Student: The target is a nucleotidyltransferase from Bacteroidales: MKNSIIRILKNYFSTQPIQRAWLFGSVSRGEDGPNSDVDILVEFAPNGQVSLFKHASMMTDLENILKRSVDLVSTGSHIFPWVKENIDNEKILIYERETTR

The starting antibody Fv is: VH: DVQLQESGPSLVKPSQTLSLTCSVTGDSISRQAWSWIRKFPGNRLEYMGFVYSTGATHYNPSLKSRISITRDTSKNQYYLDLNSVTTEDTATYYCANIGFNYWGQGTLVTVSA VL: DIVLTQSPATLSVTPGNSVSLSCRASQSVSDELHWYQQKSHESPRLLIKYASTLESGIPSRFSGSGSGTDFTLSINSVETEDFGMYFCQQTGSDVATFGGGTKLEIK

A model of the two together, with the target as the first chain:
């Protein structure tokens, strides 16, 4: 897993209306090459939903920033239970919105 | 600097397929999502669809199976095909990126017998 | 589809005065409302994204406000180059839609 990717993603997500973000897949396992996809799970604030335009724009932003293909998955999307279990088993929290209390 | 340019026929007959090309310079089309928009006479703008950086597409349901957006990454171009056109498809057609901050000049396409 | 209603249809202003343009959505679009300028024979130019964020390269006399269903574009001290059409656009649903436009013209 690359700490530079995590720093870049933290900066980006701090400017976005998201609650949490995680890495999963080969980057989270430290098995990535320079051209491996970056697999990201996001939880959108406040209700976990995302428009198609916001999703596409974030993928574009991330691919431009990282210079790599990005797979961006929302927690609000429908995911098969066994796929969800695999993601939950390997995901690593990289961003969480600060609470103001 | 990113630039977009539409090209294609300016006149299409009813029932034919309207086919347009957007040529992109200054960035690779595989690094963004790209859209088509049209402006009808009377200043009404309509979103038509977009293609993701992955090649997946989304279309305005009003255009249903009439629309196809494709791309050729080796030419840095993406395309609009609109089937079975009528005179109501007469419009100025624009290509734009997903952020809508880069637009082509627009090309007027007239559908007339 | 979410309908965006822009008012007024035409707004006449003397250069140097300030104006506000209205865009009303038929349903909430959260902050996913964007503003464009279009002059004759030109393509649209993005001014404001996400209700209030000024696009890079756009003069600071332009500003946007609002959320949900009621949005405003403000131009402080209109300049002669500002005359033309202004459109709002929402991307808060799966189908982006545009308003009918407001024409800003010299008084």
């Amino acid at each position: 897993m690359k700490n530079s990717i995590i720093r870049i993603l933290k900066n980006y997500f701090s400017t976005q209306p998201i609650q949490r973000a995680w890495l999963f897949g080969s980057v989270s396992r430290g098995e990535d090459g320079p051209n491996s996809d970056v697999d990201i799970l996001v939880e959108f604030a406040p209700n976990g939903q995302v428009s198609l335009f916001k999703h596409a724009s974030m993928m574009t932003d991330l691919e431009n920033i990282l210079k790599r293909s990005v797979d961006l998955v929302s927690t609000g999307s429908h995911i098969f239970p066994w796929v969800k279990e695999n993601i939950d088993n390997e995901k690593i929290l990289i961003y969480e919105r600060e609470t103001t209390r | 600097d990113v630039q977009l340019q539409e090209s294609g026929p300016s006149l299409v007959k009813p029932s034919q397929t309207l086919s347009l090309t957007c040529s992109v310079t200054g960035d690779s089309i595989s690094r963004q999502a790209w859209s088509w928009i049209r402006k009808f006479p009377g200043n009404r703008l309509e979103y038509m669809g977009f293609v993701y950086s992955t090649g997946a597409t989304h279309y305005n349901p009003s255009l249903k199976s009439r629309i196809s957006i494709t791309r050729d990454t080796s030419k840095n171009q993406y395309y609009l095909d609109l089937n079975s056109v009528t005179t109501e498809d007469t419009a100025t057609y624009y290509c734009a990126n997903i952020g809508f901050n880069y637009w082509g000049q627009g090309t007027l396409v007239t559908v007339s017998a | 589809d979410i309908v965006l209603t822009q008012s007024p249809a035409t707004l006449s202003v003397t250069p140097g005065n300030s104006v506000s343009l209205s865009c009303r959505a038929s349903q909430s679009v959260s902050d996913e409302l964007h503003w464009y300028q279009q002059k004759s024979h030109e393509s649209p130019r993005l001014l404001i994204k996400y209700a209030s964020t000024l696009e890079s390269g756009i003069p600071s006399r332009f500003s946007g406000s609002g959320s949900g269903t009621d949005f405003t574009l403000s131009i402080n001290s209109v300049e002669t180059e500002d005359f033309g059409m202004y459109f709002c656009q929402q991307t808060g649903s799966d189908v982006a839609t545009f308003g009918g436009g407001t024409k800003l013209e010299i008084k």

Tutor: All structures and binding effects here are computed, not measured.

Student: Numbering each chain sequentially, with H: for heavy, L: for light and no prefix for the target, the first round is H:R31Y + H:T54S. H:Arg31 sits near Lys67, and H:Thr54 grazes Met59. What happens?

Tutor: The modelled interface improves, making this the baseline. H:Tyr31 rests against Arg68, while H:Ser54 has no lasting contact. Removing repulsion between positive charges probably helps, though neither swap is isolated.

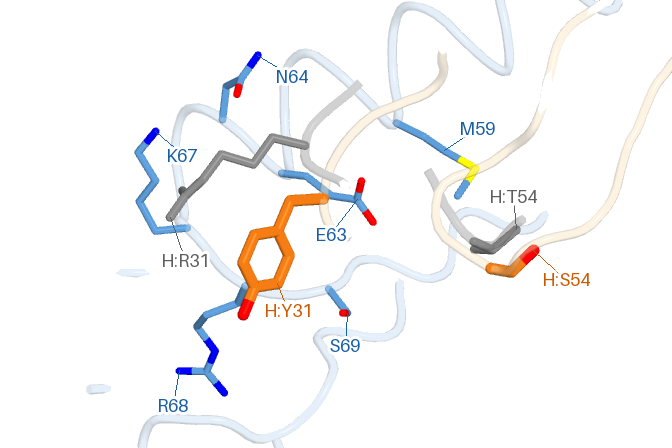
H:R31Y + H:T54S near Met59, Lys67 and Arg68, with old side chains gray, new ones orange and target residues blue. Here and below, any dashes link polar atoms that lie close in one sampled model; the text goes by what most predictions agree on, which may be fewer bonds.

Student: What about H:G99K + L:G92A? H:Gly99, in CDR-H3, has no consistent partner, and L:Gly92 brushes Ser51.

Tutor: The pair is expected to enhance affinity and joins the baseline. H:Lys99 lies against Ser57 and forms a salt bridge with Asp61, while L:Ala92 still only brushes Ser51. The new charge pairing is the likeliest explanation.

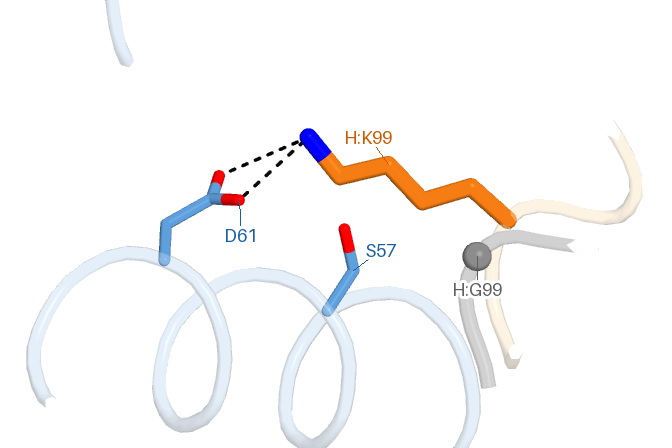
H:G99K beside target Ser57 and Asp61.

Student: Next is H:Y31N + H:H58R + H:I98F. H:Tyr31 now touches Glu63 and Lys67, hydrogen-bonding to the latter's backbone. H:His58 meets Leu52, and H:Ile98 meets Phe53 and Ala56.

Tutor: This is predicted to be severely damaging. No reliable binding pose emerges, so contacts cannot explain it. Losing the tyrosine ring or crowding H:98 could contribute.

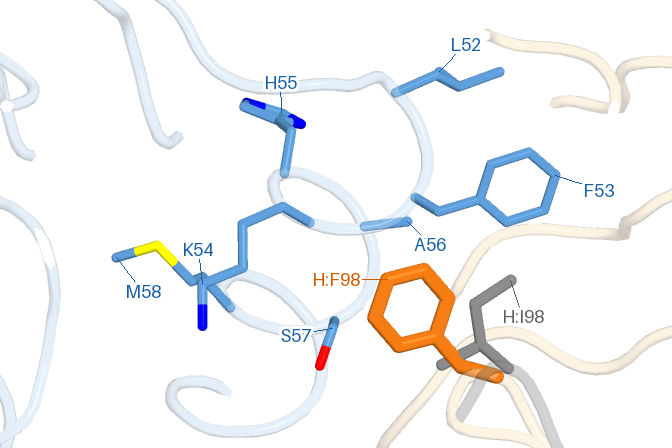
H:I98F overlaid on the earlier pose, near target Phe53 and Ala56.

Student: And L:Y50L + L:T91S? L:Tyr50 grazes Lys54, while L:Thr91 contacts Phe53 and makes a backbone hydrogen bond to Ser51.

Tutor: These swaps are expected to reduce affinity. L:Ser91 keeps both interactions, but L:Leu50 finds no steady partner, and L:Glu32 loses its hydrogen bond to Ser51. That indirect loss may matter.

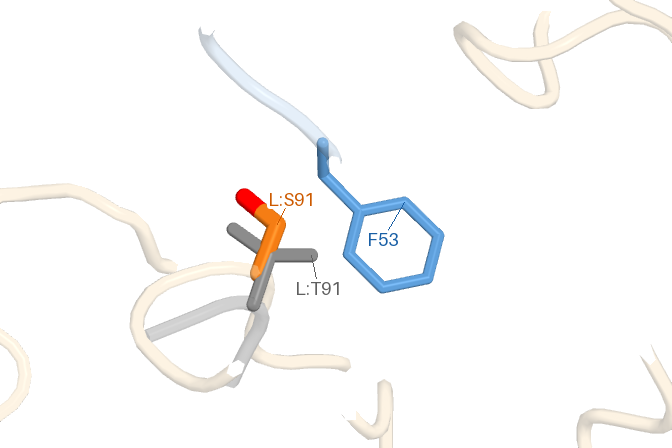
L:T91S beside target Phe53.

Student: How does L:A92E + L:A96L fare? In CDR-L3, L:Ala92 skims Ser51 and L:Ala96 sits against Phe53.

Tutor: The modelled interface deteriorates. L:Glu92 adds no contact, and L:Leu96 loses Phe53. H:Ile98 also parts from Ala56, and H:Lys99 from Ser57, suggesting that extra bulk disturbs the fit.

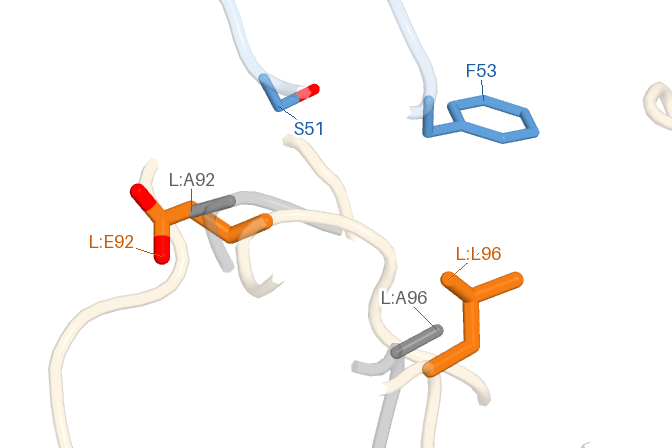
L:A92E + L:A96L near target Ser51 and Phe53.

Student: Consider H:S53P + H:F100L + L:A96T. H:Ser53 hydrogen-bonds to Glu63, and the other two residues press against Phe53.

Tutor: Affinity is expected to be greatly reduced. H:Pro53 touches Glu63 but cannot donate that bond. L:Thr96 retains Phe53, H:Leu100 loses it, and H:Lys99 leaves Ser57. The missing hydroxyl and aromatic ring are both plausible causes.

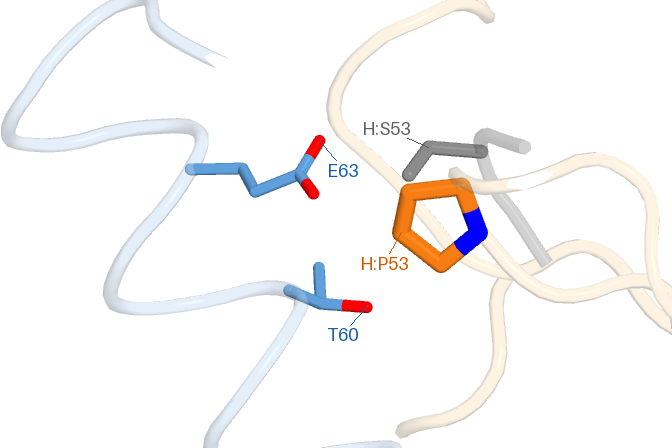
H:S53P near target Thr60 and Glu63.

Student: What of H:I98H + L:D94S? H:Ile98 contacts Phe53 and Ala56, and L:Asp94 lies against Leu52.

Tutor: The pair is predicted to be highly damaging, leaving no dependable pose to inspect. A polar histidine may suit that hydrophobic patch poorly, but the light-chain swap could share responsibility.

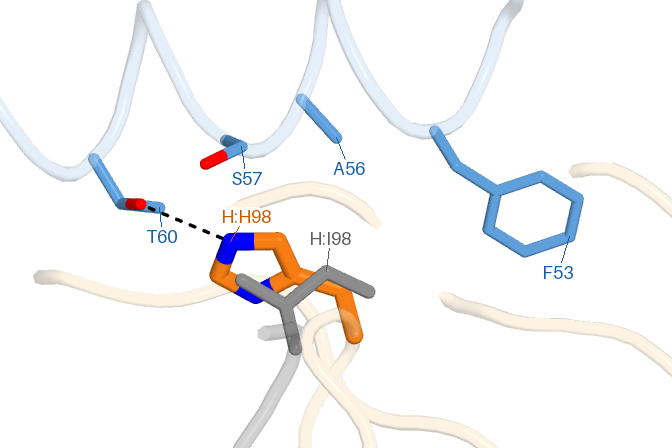
H:I98H near target Phe53, Ala56 and Thr60.

Student: Then H:Y31S + H:F100S? H:Tyr31 engages Glu63 and Lys67, while H:Phe100 meets Phe53.

Tutor: Here the modelled interface deteriorates sharply. H:Ser31 merely grazes Thr60 and Asn64, H:Ser100 makes no stable contact, and H:Ile98 loses Ala56. Serines seem too small to cover what the rings cover.

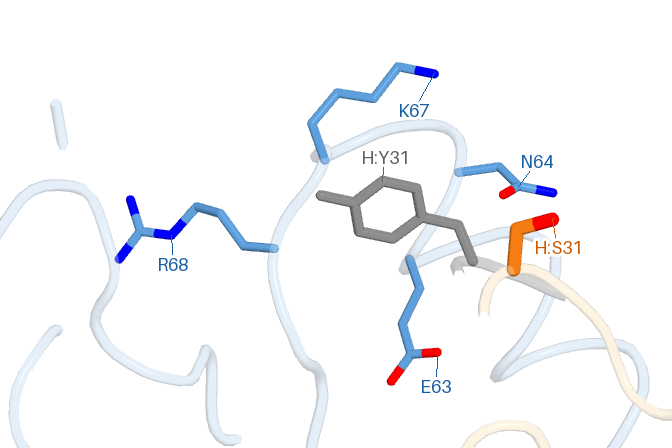
H:Y31S near target Glu63, Asn64 and Lys67.

Student: Take H:Y31W + L:S93T. H:Tyr31 has those same partners, and L:Ser93 lightly touches Phe53.

Tutor: This is predicted to be tolerated, with little change, so the baseline stays. H:Trp31 spans Glu63, Lys67 and Arg68 without the backbone hydrogen bond, and L:Thr93 skims Ser51 and Phe53. Broader packing may offset the lost bond.

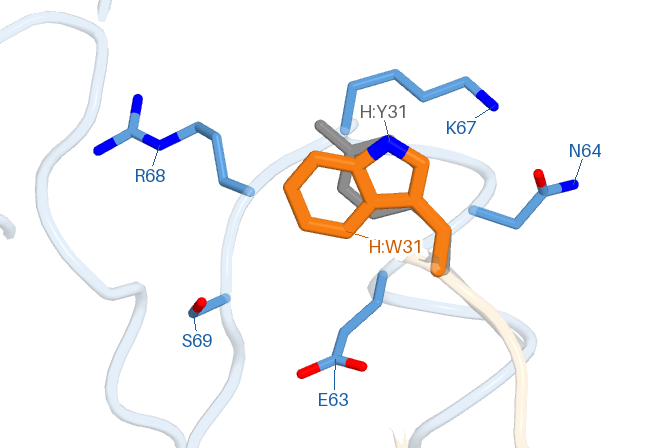
H:Y31W near target Glu63, Lys67 and Arg68.

Student: What follows from H:I98V + L:A96P? Both original residues contact Phe53, and H:Ile98 also reaches Ala56.

Tutor: Reduced affinity is expected. H:Val98 and L:Pro96 keep the same partners, so the contacts leave this unexplained. Valine may fill the space less well, or proline may constrain its loop.

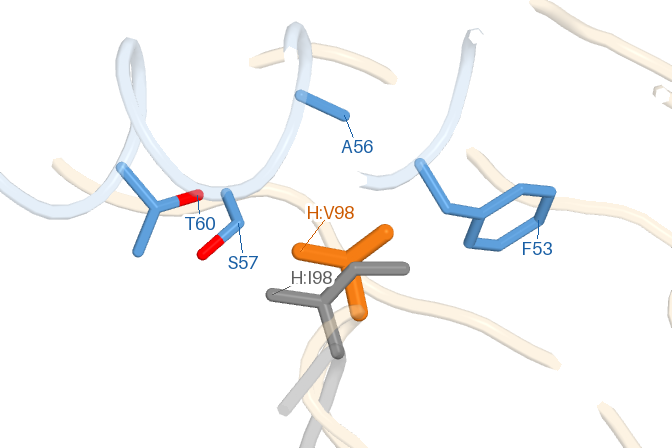
H:I98V near target Phe53 and Ala56.

Student: And H:A33L + L:S93R? H:Ala33 makes a backbone hydrogen bond to Thr60, and L:Ser93 brushes Phe53.

Tutor: The modelled interface is about as good, and neither swap is kept. H:Leu33 trades that bond for packing against Ala56 and Thr60, while L:Arg93 stays peripheral. H:Gln32 loses Thr60, and H:Phe50 and H:Tyr52 lose Ala56, so gains and losses apparently cancel.

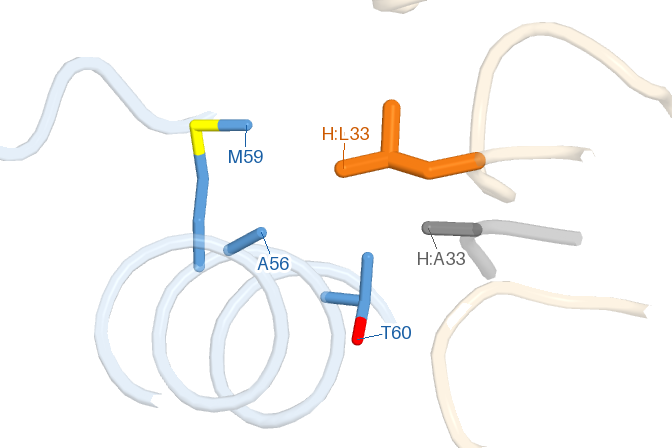
H:A33L near target Ala56, Met59 and Thr60.

Student: How about H:I98L + H:F100W + L:D94T? H:Ile98 touches Phe53 and Ala56, H:Phe100 touches Phe53, and L:Asp94 touches Leu52.

Tutor: The combination is predicted to be advantageous and becomes the baseline. H:Leu98 keeps only Ala56, H:Trp100 rests on Phe53, and L:Thr94 grazes Leu52 and Phe53. H:Phe50 loses Leu52, and H:Lys99 loses Ser57. These contacts offer no clear reason for the gain.

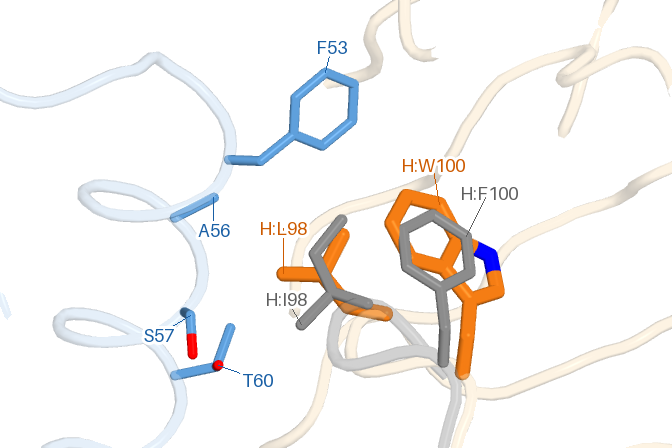
H:I98L + H:F100W near target Phe53 and Ala56.

Student: Next is H:W100F + H:N101S. H:Trp100 contacts Phe53, while H:Asn101 has no regular target partner.

Tutor: Both together are predicted to be tolerated, without displacing the baseline. H:Phe100 holds Phe53, H:Leu98 regains it, and H:Ser101 remains unengaged. Leucine may compensate for the smaller ring.

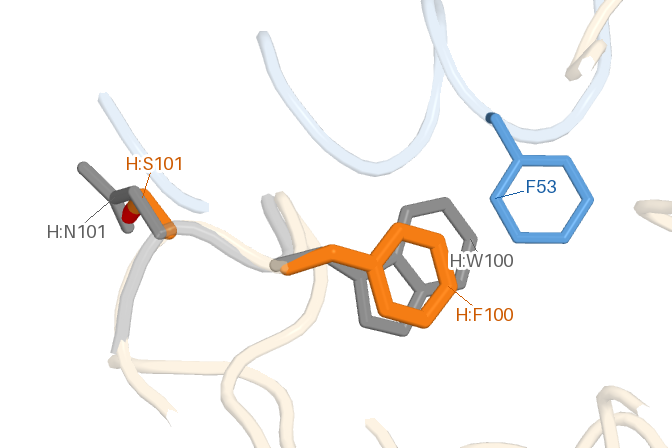
H:W100F + H:N101S with target Phe53.

Student: What about H:A56R + H:W100F? H:Ala56 lacks a steady target contact, and H:Trp100 again starts against Phe53.

Tutor: Expected affinity is essentially unchanged, and the baseline stands. H:Arg56 finds no partner, while H:Phe100 and H:Leu98 both meet Phe53. Either ring seems to serve, so tryptophan alone probably does not explain the earlier gain.

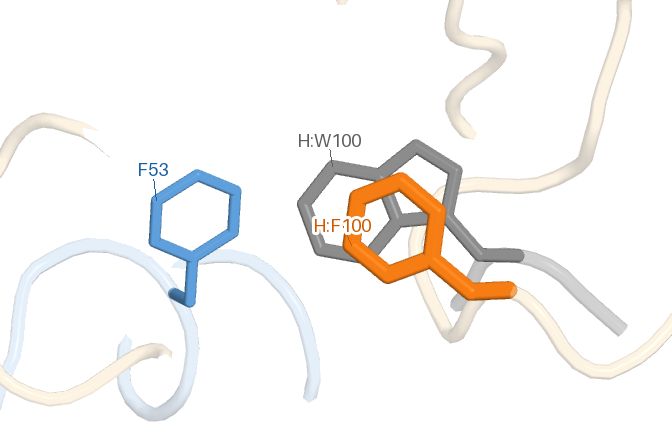
H:W100F beside target Phe53.

Student: Consider H:A33T + H:L98G. H:Ala33 now only skims Thr60, and H:Leu98 sits against Ala56.

Tutor: This round is predicted to be very damaging, and the antibody cannot be placed reliably. Glycine may leave a cavity and loosen CDR-H3, though the threonine's effect is unknown.

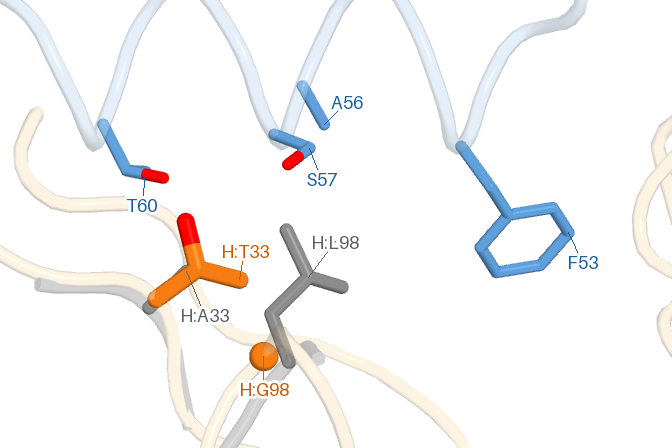
H:A33T + H:L98G overlaid on the earlier pose, near target Ala56 and Thr60.

Student: And H:Y31L + H:Y52A? H:Tyr31 lies along Glu63, Lys67 and Arg68 and bonds to the Lys67 backbone. H:Tyr52 covers Ala56 and Met59.

Tutor: These swaps are expected to reduce affinity drastically. With no trustworthy pose, the cause is uncertain, but removing both rings plausibly sacrifices substantial packing.

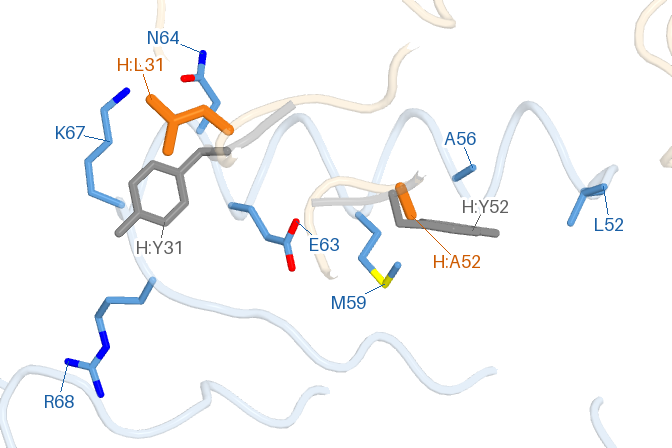
H:Y31L + H:Y52A overlaid on the earlier pose, near target Met59, Glu63 and Lys67.

Student: Which design is best overall?

Tutor: The one carrying H:R31Y + H:T54S + H:I98L + H:G99K + H:F100W + L:G92A + L:D94T. Its modelled interface improves greatly on the start, although confidence in that structure is moderate.

Its sequence is: VH: DVQLQESGPSLVKPSQTLSLTCSVTGDSISYQAWSWIRKFPGNRLEYMGFVYSSGATHYNPSLKSRISITRDTSKNQYYLDLNSVTTEDTATYYCANLKWNYWGQGTLVTVSA VL: DIVLTQSPATLSVTPGNSVSLSCRASQSVSDELHWYQQKSHESPRLLIKYASTLESGIPSRFSGSGSGTDFTLSINSVETEDFGMYFCQQTASTVATFGGGTKLEIK

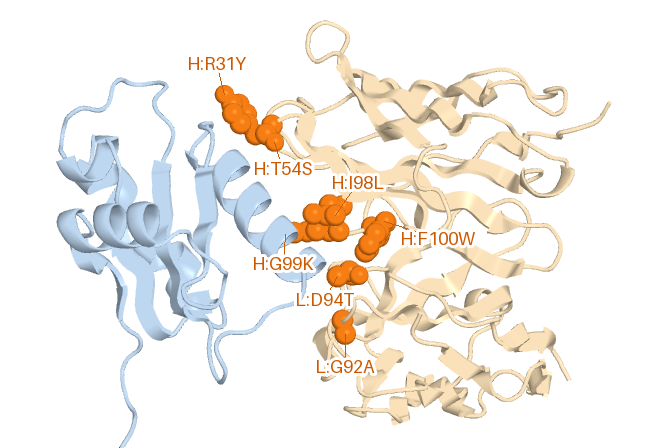
The final complex, with the target pale blue, the binder pale orange and changed side chains as orange spheres.

Student: What does this target want from a binder?

Tutor: The predictions favor a close hydrophobic fit around Phe53 and Ala56, with an aromatic ring at H:100, leucine or isoleucine at H:98, and a small alanine at L:96. H:Tyr47, H:Phe50, H:Tyr52 and L:Thr91 complete that surface, while H:His58 meets Leu52 and L:Tyr50 meets Lys54.

Around it, they favor tyrosine or tryptophan at H:31 beside Lys67 and Arg68, lysine at H:99 facing Asp61, and hydrogen bonds linking H:Ser53 to Glu63 and both L:Glu32 and L:Thr91 to Ser51.

They disfavor positive charge at H:31, stripping the rings from H:31, H:52 or H:100, shrinking H:98 or giving it a ring, enlarging L:96, and proline at H:53. Because every round combines swaps, these preferences for individual positions remain inferences.